Side-chain edits in a minibinder against DNA-deoxyinosine glycosylase

The starting design is a 78-residue minibinder that lays its beta strands across a helix of a bacterial DNA-deoxyinosine glycosylase and reaches into the neighbouring loops. Every structure and outcome here reflects a computer model's reading of the interface, not a laboratory measurement.

Target sequence: MGIKRGFPPIFDSGARVLILGSLPGDESLRRRQYYGHPRNQFWALIGAVFGRDLPPLEYERKCAFLLRKRIALWDVLKAAERRGSLDTAIRKERPNDLPALFGELPGLRAVACNGGKAHRSFRRHFGAWLNEYPGEIELCRLPSSSPAYAAMPLEAKVGRWRQFLDAALADP

Starting binder: MDLSTLRILQADLDLGIGVFEIEGTKYLAYLRPDEGKAYAVPRMDEHPEIREAPAPAPRGGEDDEAYFRRAAELIMRQ

Here is the predicted structure of the unmutated complex.
Amino acid sequence: MGIKRGFPPIFDSGARVLILGSLPGDESLRRRQYYGHPRNQFWALIGAVFGRDLPPLEYERKCAFLLRKRIALWDVLKAAERRGSLDTAIRKERPNDLPALFGELPGLRAVACNGGKAHRSFRRHFGAWLNEYPGEIELCRLPSSSPAYAAMPLEAKVGRWRQFLDAALADP
Amino acid sequence: MDLSTLRILQADLDLGIGVFEIEGTKYLAYLRPDEGKAYAVPRMDEHPEIREAPAPAPRGGEDDEAYFRRAAELIMRQ
Repeated sequence: MGIKRGFPPIFDSGARVLILGSLPGDESLRRRQYYGHPRNQFWALIGAVFGRDLPPLEYERKCAFLLRKRIALWDVLKAAERRGSLDTAIRKERPNDLPALFGELPGLRAVACNGGKAHRSFRRHFGAWLNEYPGEIELCRLPSSSPAYAAMPLEAKVGRWRQFLDAALADP
Repeated sequence: MDLSTLRILQADLDLGIGVFEIEGTKYLAYLRPDEGKAYAVPRMDEHPEIREAPAPAPRGGEDDEAYFRRAAELIMRQ
């Protein structure tokens, strides 16, 4: 058991979408990269939605691509106790200051939680706050990009992620 | 800012992204054509300060690195 701490957000003020995980896994922490485990499907999913092959790119180029597409990235949790890398092992959650980040994102239209744990933690820590938030924000739970969520094939995950991103990034 | 230290580390106009370094600081660069702008953010752990400039018009015969050098110079001059 040990305390795990997440990363700072990747964002600029032009973001329309915020994607939230729960807390980085151990390989991501070791690499100091969002979704750094070689088998995590996040970068493949983003690439498939936009018709690009992102996984072979160097990490900084992947981050620049997200920013170009108006996608901000963070996690729900700043810190937690966890044994191993699984979401089901997370205890004693300390949330990130998502309200402060929302203040930096005047064009934000939608928040997607990458997986069920992120969604549950978001609802627990920020559900009441979001209900009082004056902007119109769509909250969505997406099928997890984690290799541990193997029940849904990649093509099906791409369909769900594309449906969300197309709607959230559409021009008014 | 000493533009003589500017080095383009990666440039890809098809993806609209690049990486450059100036005065020892690495920047993530990206284009948003719908705004006509080019952006750079330093690779930082917290609340990076964004910089922007109007995206330069492409020139005939110009490769991706040369284009991003012109964009990065405009961005860093402010």

In the middle, binder I17, L28 and Y30 rest on the target helix, around A64. At the edges, binder D12, D14 and the pair D34 and E35 form salt bridges with target R61, R52 and R70, respectively. Each trial edits the best design so far, called the template, and is compared with it.

Trial 1. Binder Q10, on the first strand, lies against target R61 and hydrogen-bonds to it and to E58. Is binding preserved, improved or reduced following Q10R?

Prediction: Greatly reduced. No reliable pose emerges, possibly because the long, positive arginine crowds and repels target R61.

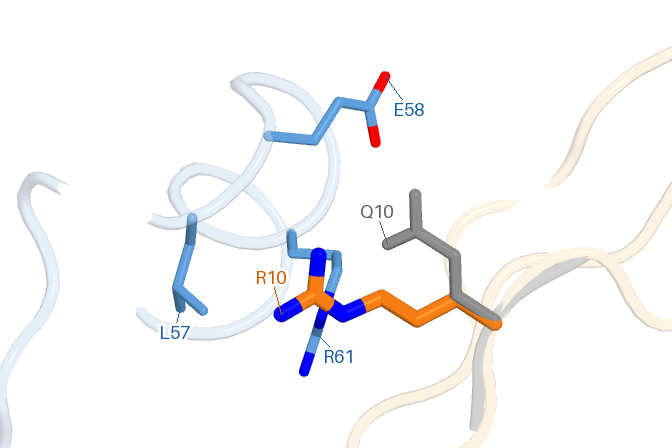
Q10R overlaid on the template's pose near target L57, E58 and R61, with the old side chain gray, the new one orange and target residues blue. Only one of the repeated predictions is pictured each time, with dashes for its possible hydrogen bonds; only those that persist from model to model count as bonds in the text.

Trial 2. In the binder's loops, D14 forms a salt bridge with target R52, L15 touches that same arginine, and I50 touches target D12. What is the combined effect of D14E, L15R and I50Y on binding?

Prediction: Strongly negative. The binder's placement becomes uncertain. An arginine beside target R52 may be unfavorable, but the three edits cannot be separated.

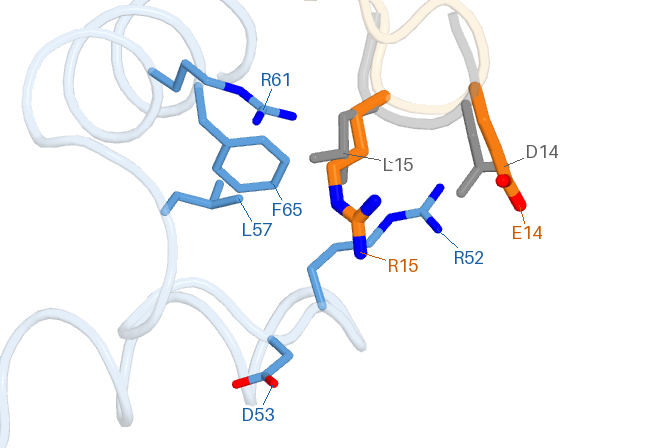
L15R and D14E overlaid near target R52, D53, L57, R61 and F65.

Trial 3. Binder R32, on the third strand, pairs with target D12, hydrogen-bonds to the backbone of L67 and lies against R70 despite their like charges. Does R32H leave binding increased, decreased or unchanged?

Prediction: Sharply decreased. No convincing complex forms. Histidine, shorter and mostly neutral, probably cannot supply arginine's reach or salt bridge.

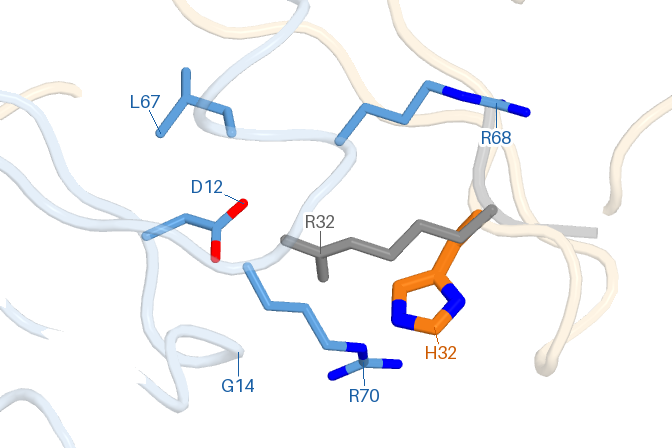
R32H overlaid near target D12, G14, L67, R68 and R70.

Trial 4. Binder Q10 hydrogen-bonds to target E58 and R61. Is Q10A likely to harm binding?

Prediction: No, likely very beneficial. Alanine gives up the hydrogen bonds but still touches target R61, while binder R43, E46 and P48 gain contacts with target Y59, P8 and F11, respectively. A small side chain may let the sheet settle more closely. Q10A joins the template.

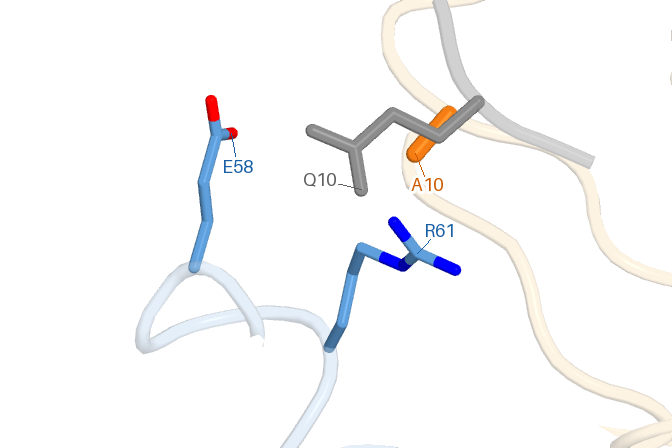
Q10A beside target E58 and R61.

Trial 5. Binder D14 makes a salt bridge from its loop to target R52. Would the D14Q variant bind better or worse than the template?

Prediction: Neither; about the same. Glutamine only grazes target R52, and binder R43 loses its contact with target Y59. This salt bridge appears dispensable, though the template keeps D14.

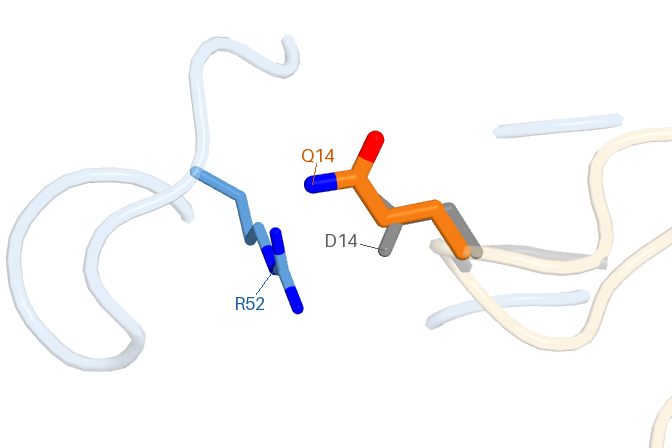
D14Q beside target R52.

Trial 6. With A10 in place, binder R32 still engages target D12, L67 and R70. Is binding preserved, improved or reduced following R32H on this template?

Prediction: Greatly reduced. The pose is again unresolved, suggesting that the gain from A10 cannot cover the loss of arginine's interactions.

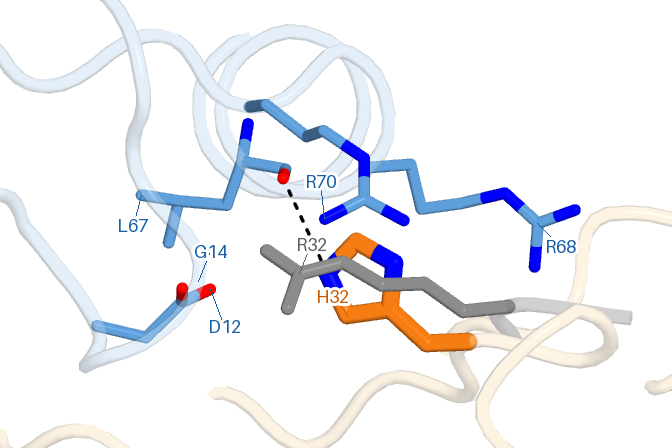
R32H among target D12, G14, L67, R68 and R70.

Trial 7. Binder R32 offers a positive charge to target D12. What is the effect on binding of reversing it with R32D?

Prediction: Strongly negative. The binder has no dependable placement. Aspartate could in principle suit target R70, but it probably repels target D12 and cannot donate the hydrogen bond to L67.

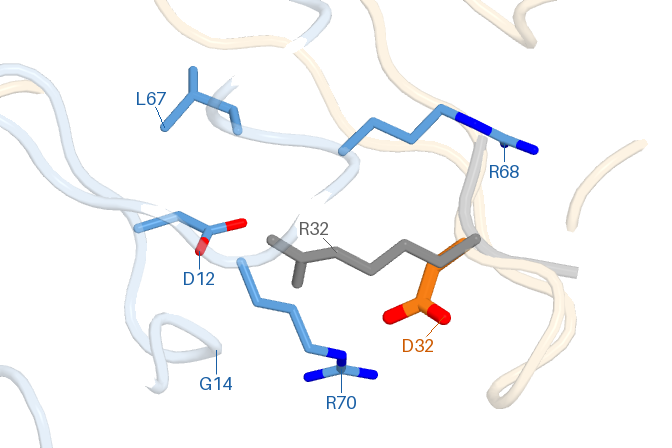
R32D overlaid near target D12, G14, L67, R68 and R70.

Trial 8. Binder I17, on the second strand, nestles among target R61, A64, F65 and R68. Does I17L leave binding increased, decreased or unchanged?

Prediction: Sharply decreased. No clear pose remains, although size and hydrophobicity hardly change. Isoleucine's branch at the beta carbon may matter, both for supporting the strand and for fitting the helix.

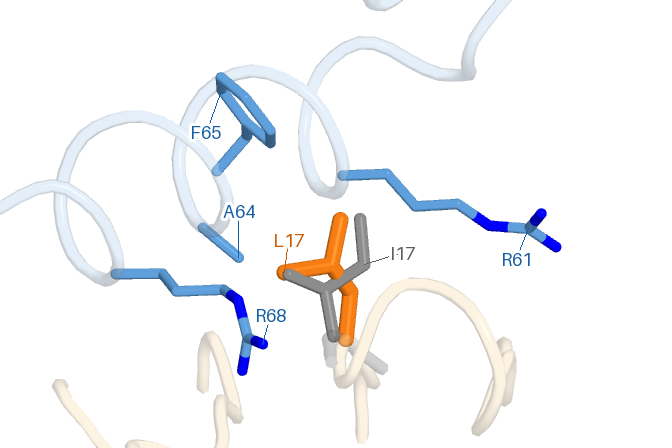
I17L among target R61, A64, F65 and R68.

Trial 9. Binder loop residue R43 touches target Y59 and forms a salt bridge with E60. Is R43H likely to harm binding?

Prediction: No, likely very beneficial. Histidine touches both residues without the salt bridge, and binder K26 now meets target E60. The compact ring may fit better and leave room for the lysine. R43H is carried forward.

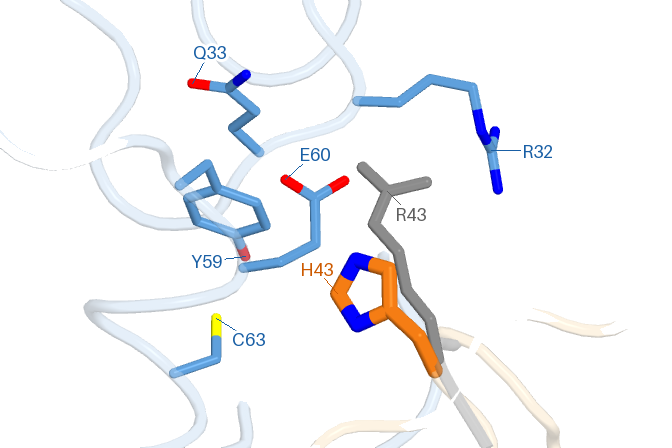
R43H near target R32, Q33, Y59, E60 and C63.

Trial 10. Binder Y30, on the third strand, hydrogen-bonds to target D12 and rests against L67 and R68. Would the Y30L variant bind better or worse than the template?

Prediction: Much worse. The model cannot place the binder reliably. Leucine lacks both the broad ring and the hydroxyl, and either loss could be responsible.

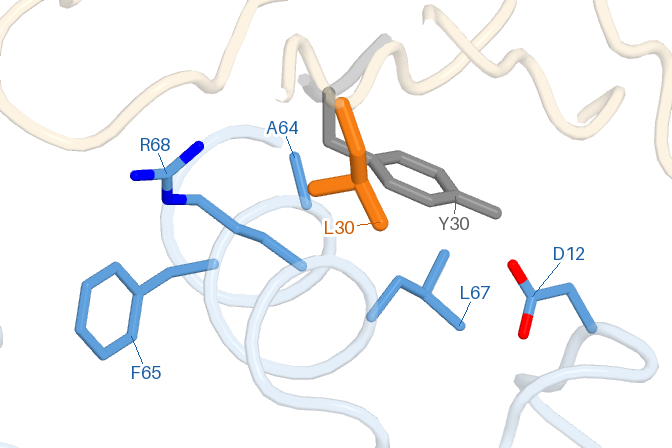
Y30L overlaid near target D12, A64, F65, L67 and R68.

Trial 11. Binder Y30 hydrogen-bonds to target D12, which binder Y39 on the fourth strand only brushes, and binder H43 touches target Y59 and E60. Is binding preserved, improved or reduced following Y30F, Y39I and H43F?

Prediction: Greatly reduced. The binder docks differently, with F30 against target Y59, E60 and C63, I39 against target E60, and F43 against target D12, A64 and L67. Removing polar groups may blur the preferred orientation, but no single edit can be blamed.

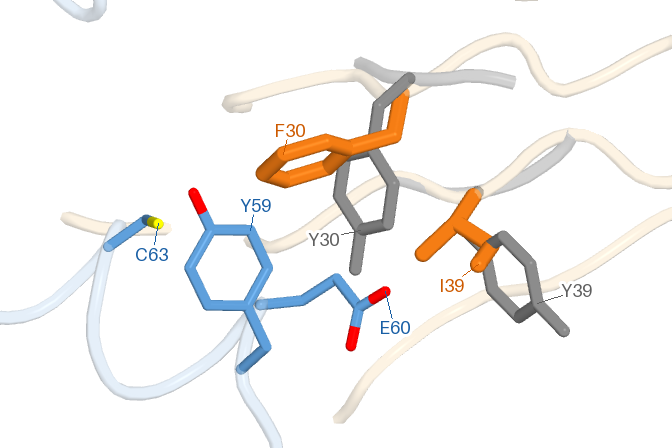
Y30F and Y39I near target Y59, E60 and C63, with the template overlaid on the variant's pose.

Trial 12. Binder I50 touches target F11 and D12 from a loop, while binder I22 on the second strand and G61 in a loop make no lasting contact. What is the combined effect of I22L, I50F and G61D on binding?

Prediction: Neutral. F50 keeps the contact with target D12 but not F11, and the other two stay off the interface. These peripheral positions seem tolerant. The template is unchanged.

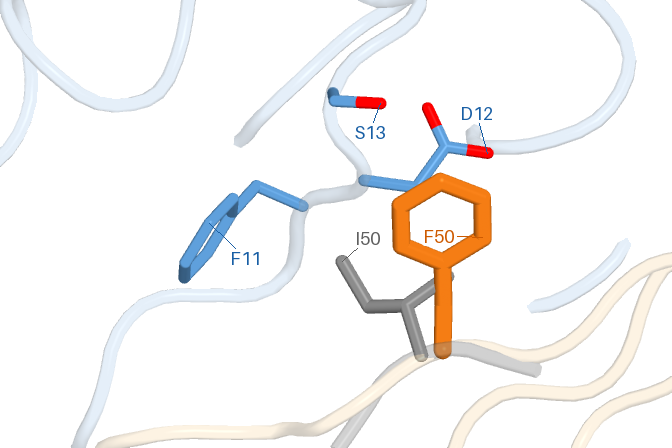
I50F beside target F11, D12 and S13.

Trial 13. Binder loop residue E35 forms a salt bridge with target R70. Does E35W leave binding increased, decreased or unchanged?

Prediction: Sharply decreased. Tryptophan lies against R70 but cannot balance its charge. That balance may matter especially here, with positive binder R32 so close.

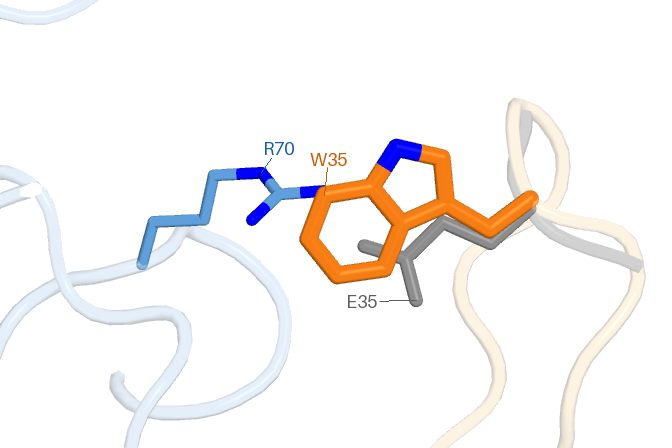
E35W beside target R70.

Trial 14. Binder R32 links target D12 and the L67 backbone while lying along R70. Is R32W likely to harm binding?

Prediction: Yes, likely very harmful. No trustworthy pose appears. Aromatic bulk seems no substitute for a flexible, positively charged hydrogen-bond donor.

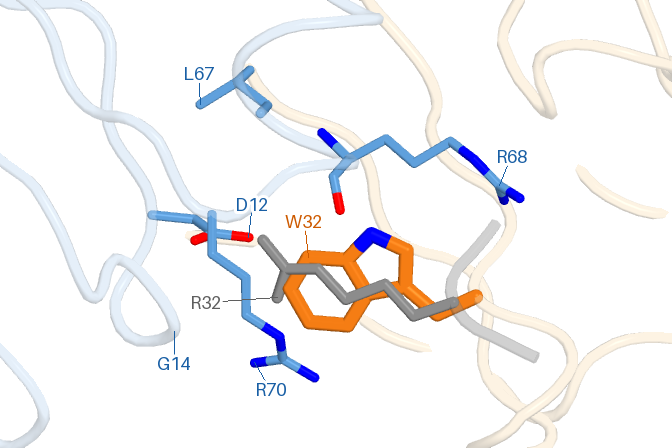
R32W overlaid near target D12, G14, L67, R68 and R70.

Trial 15. Binder Y30 and R32 both engage target D12 and L67, and binder loop residue E46 touches target P8. Would a variant with Y30M, R32T and E46Y bind better or worse than the template?

Prediction: Much worse. The complex is poorly defined. Losing both polar links to target D12 is a plausible cause, consistent with the single edits at positions 30 and 32, while the part played by E46Y is unknown.

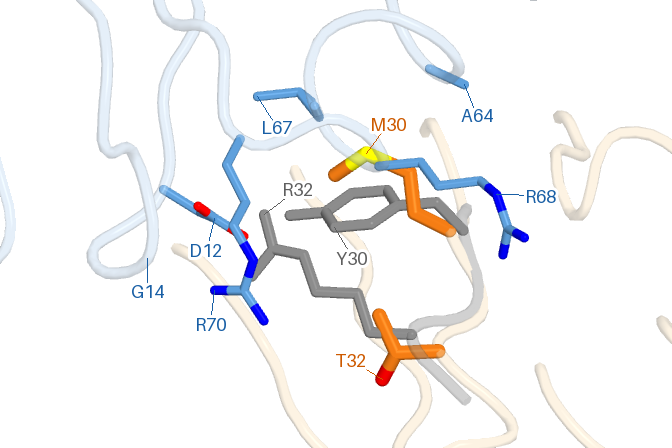
R32T and Y30M overlaid near target D12, G14, A64, L67, R68 and R70.

Trial 16. Binder I17 sits among target R61, A64, F65 and R68, its strand neighbour G18 skims target A64, and binder loop residue D45 lightly meets target P8 and P9. Is binding preserved, improved or reduced following I17V, G18A and D45A?

Prediction: Improved. V17 keeps those helix contacts except R68, while A18 and A45 only graze target A64 and P8, respectively. Binder D12 regains its salt bridge with target R61 and binder P33 meets target R68, although binder E46 leaves target P8. Valine retains the beta branch that leucine lacks, which may preserve the fit, but the credit cannot be divided. All three edits are kept.

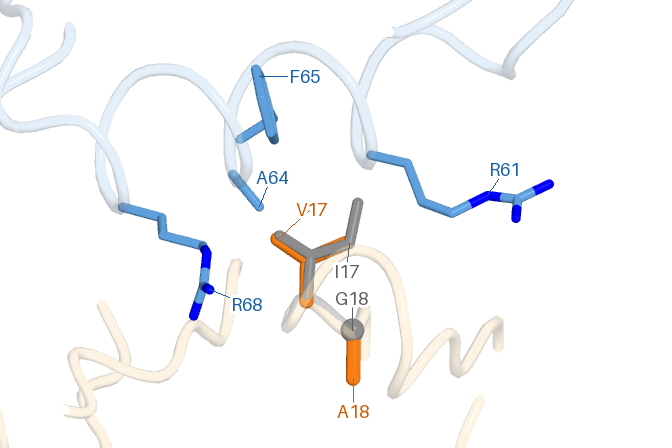
I17V and G18A near target R61, A64, F65 and R68.

Trial 17. Binder A29, on the third strand, has only marginal contact with target A64. What is the effect of A29L on binding?

Prediction: Neutral. Leucine's contact is just as faint, probably because it points away from the target. Binder R32 loses a hydrogen bond to the backbone of target R68 at no evident cost. The template keeps A29.

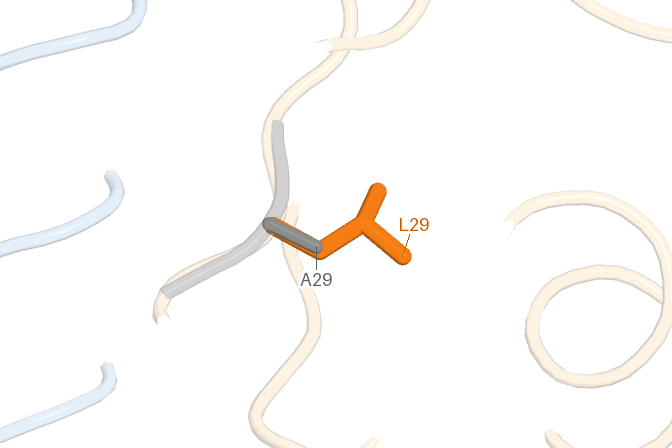
A29L, with no target residue close enough to draw.

The best design carries Q10A, I17V, G18A, R43H and D45A, and is predicted to bind far better than the start.

Final binder: MDLSTLRILAADLDLGVAVFEIEGTKYLAYLRPDEGKAYAVPHMAEHPEIREAPAPAPRGGEDDEAYFRRAAELIMRQ

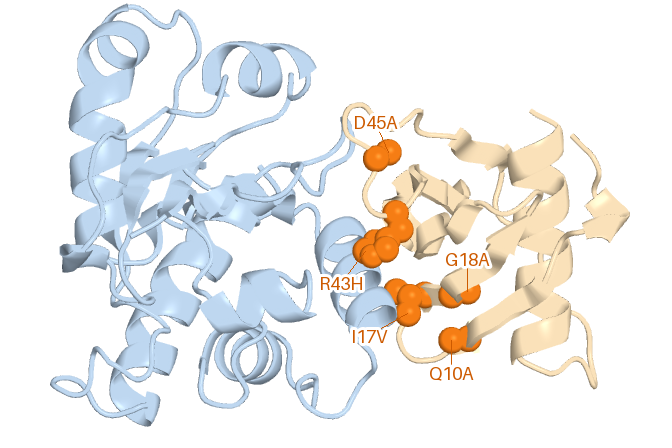
The final complex, with the target pale blue, the binder pale orange and side chains that differ from the start as orange spheres.

Against this target, the predictions favor compact nonpolar side chains along the helix: alanine at binder position 10 and beta-branched valine or isoleucine at 17, with the untested V19 and L28 completing the surface. Near target Y59 and E60, they prefer histidine to arginine at binder position 43. Toward the helix's other end, they favor tyrosine at 30 and arginine at 32 to hold target D12 and L67, and glutamate at 35 to pair with target R70.

Binder positions 14, 29 and 50 appear more forgiving. The changes the predictions argue against are arginine at 10, leucine at 17 or 30, trading the charge at 35 for aromatic bulk, and every tested replacement of binder R32.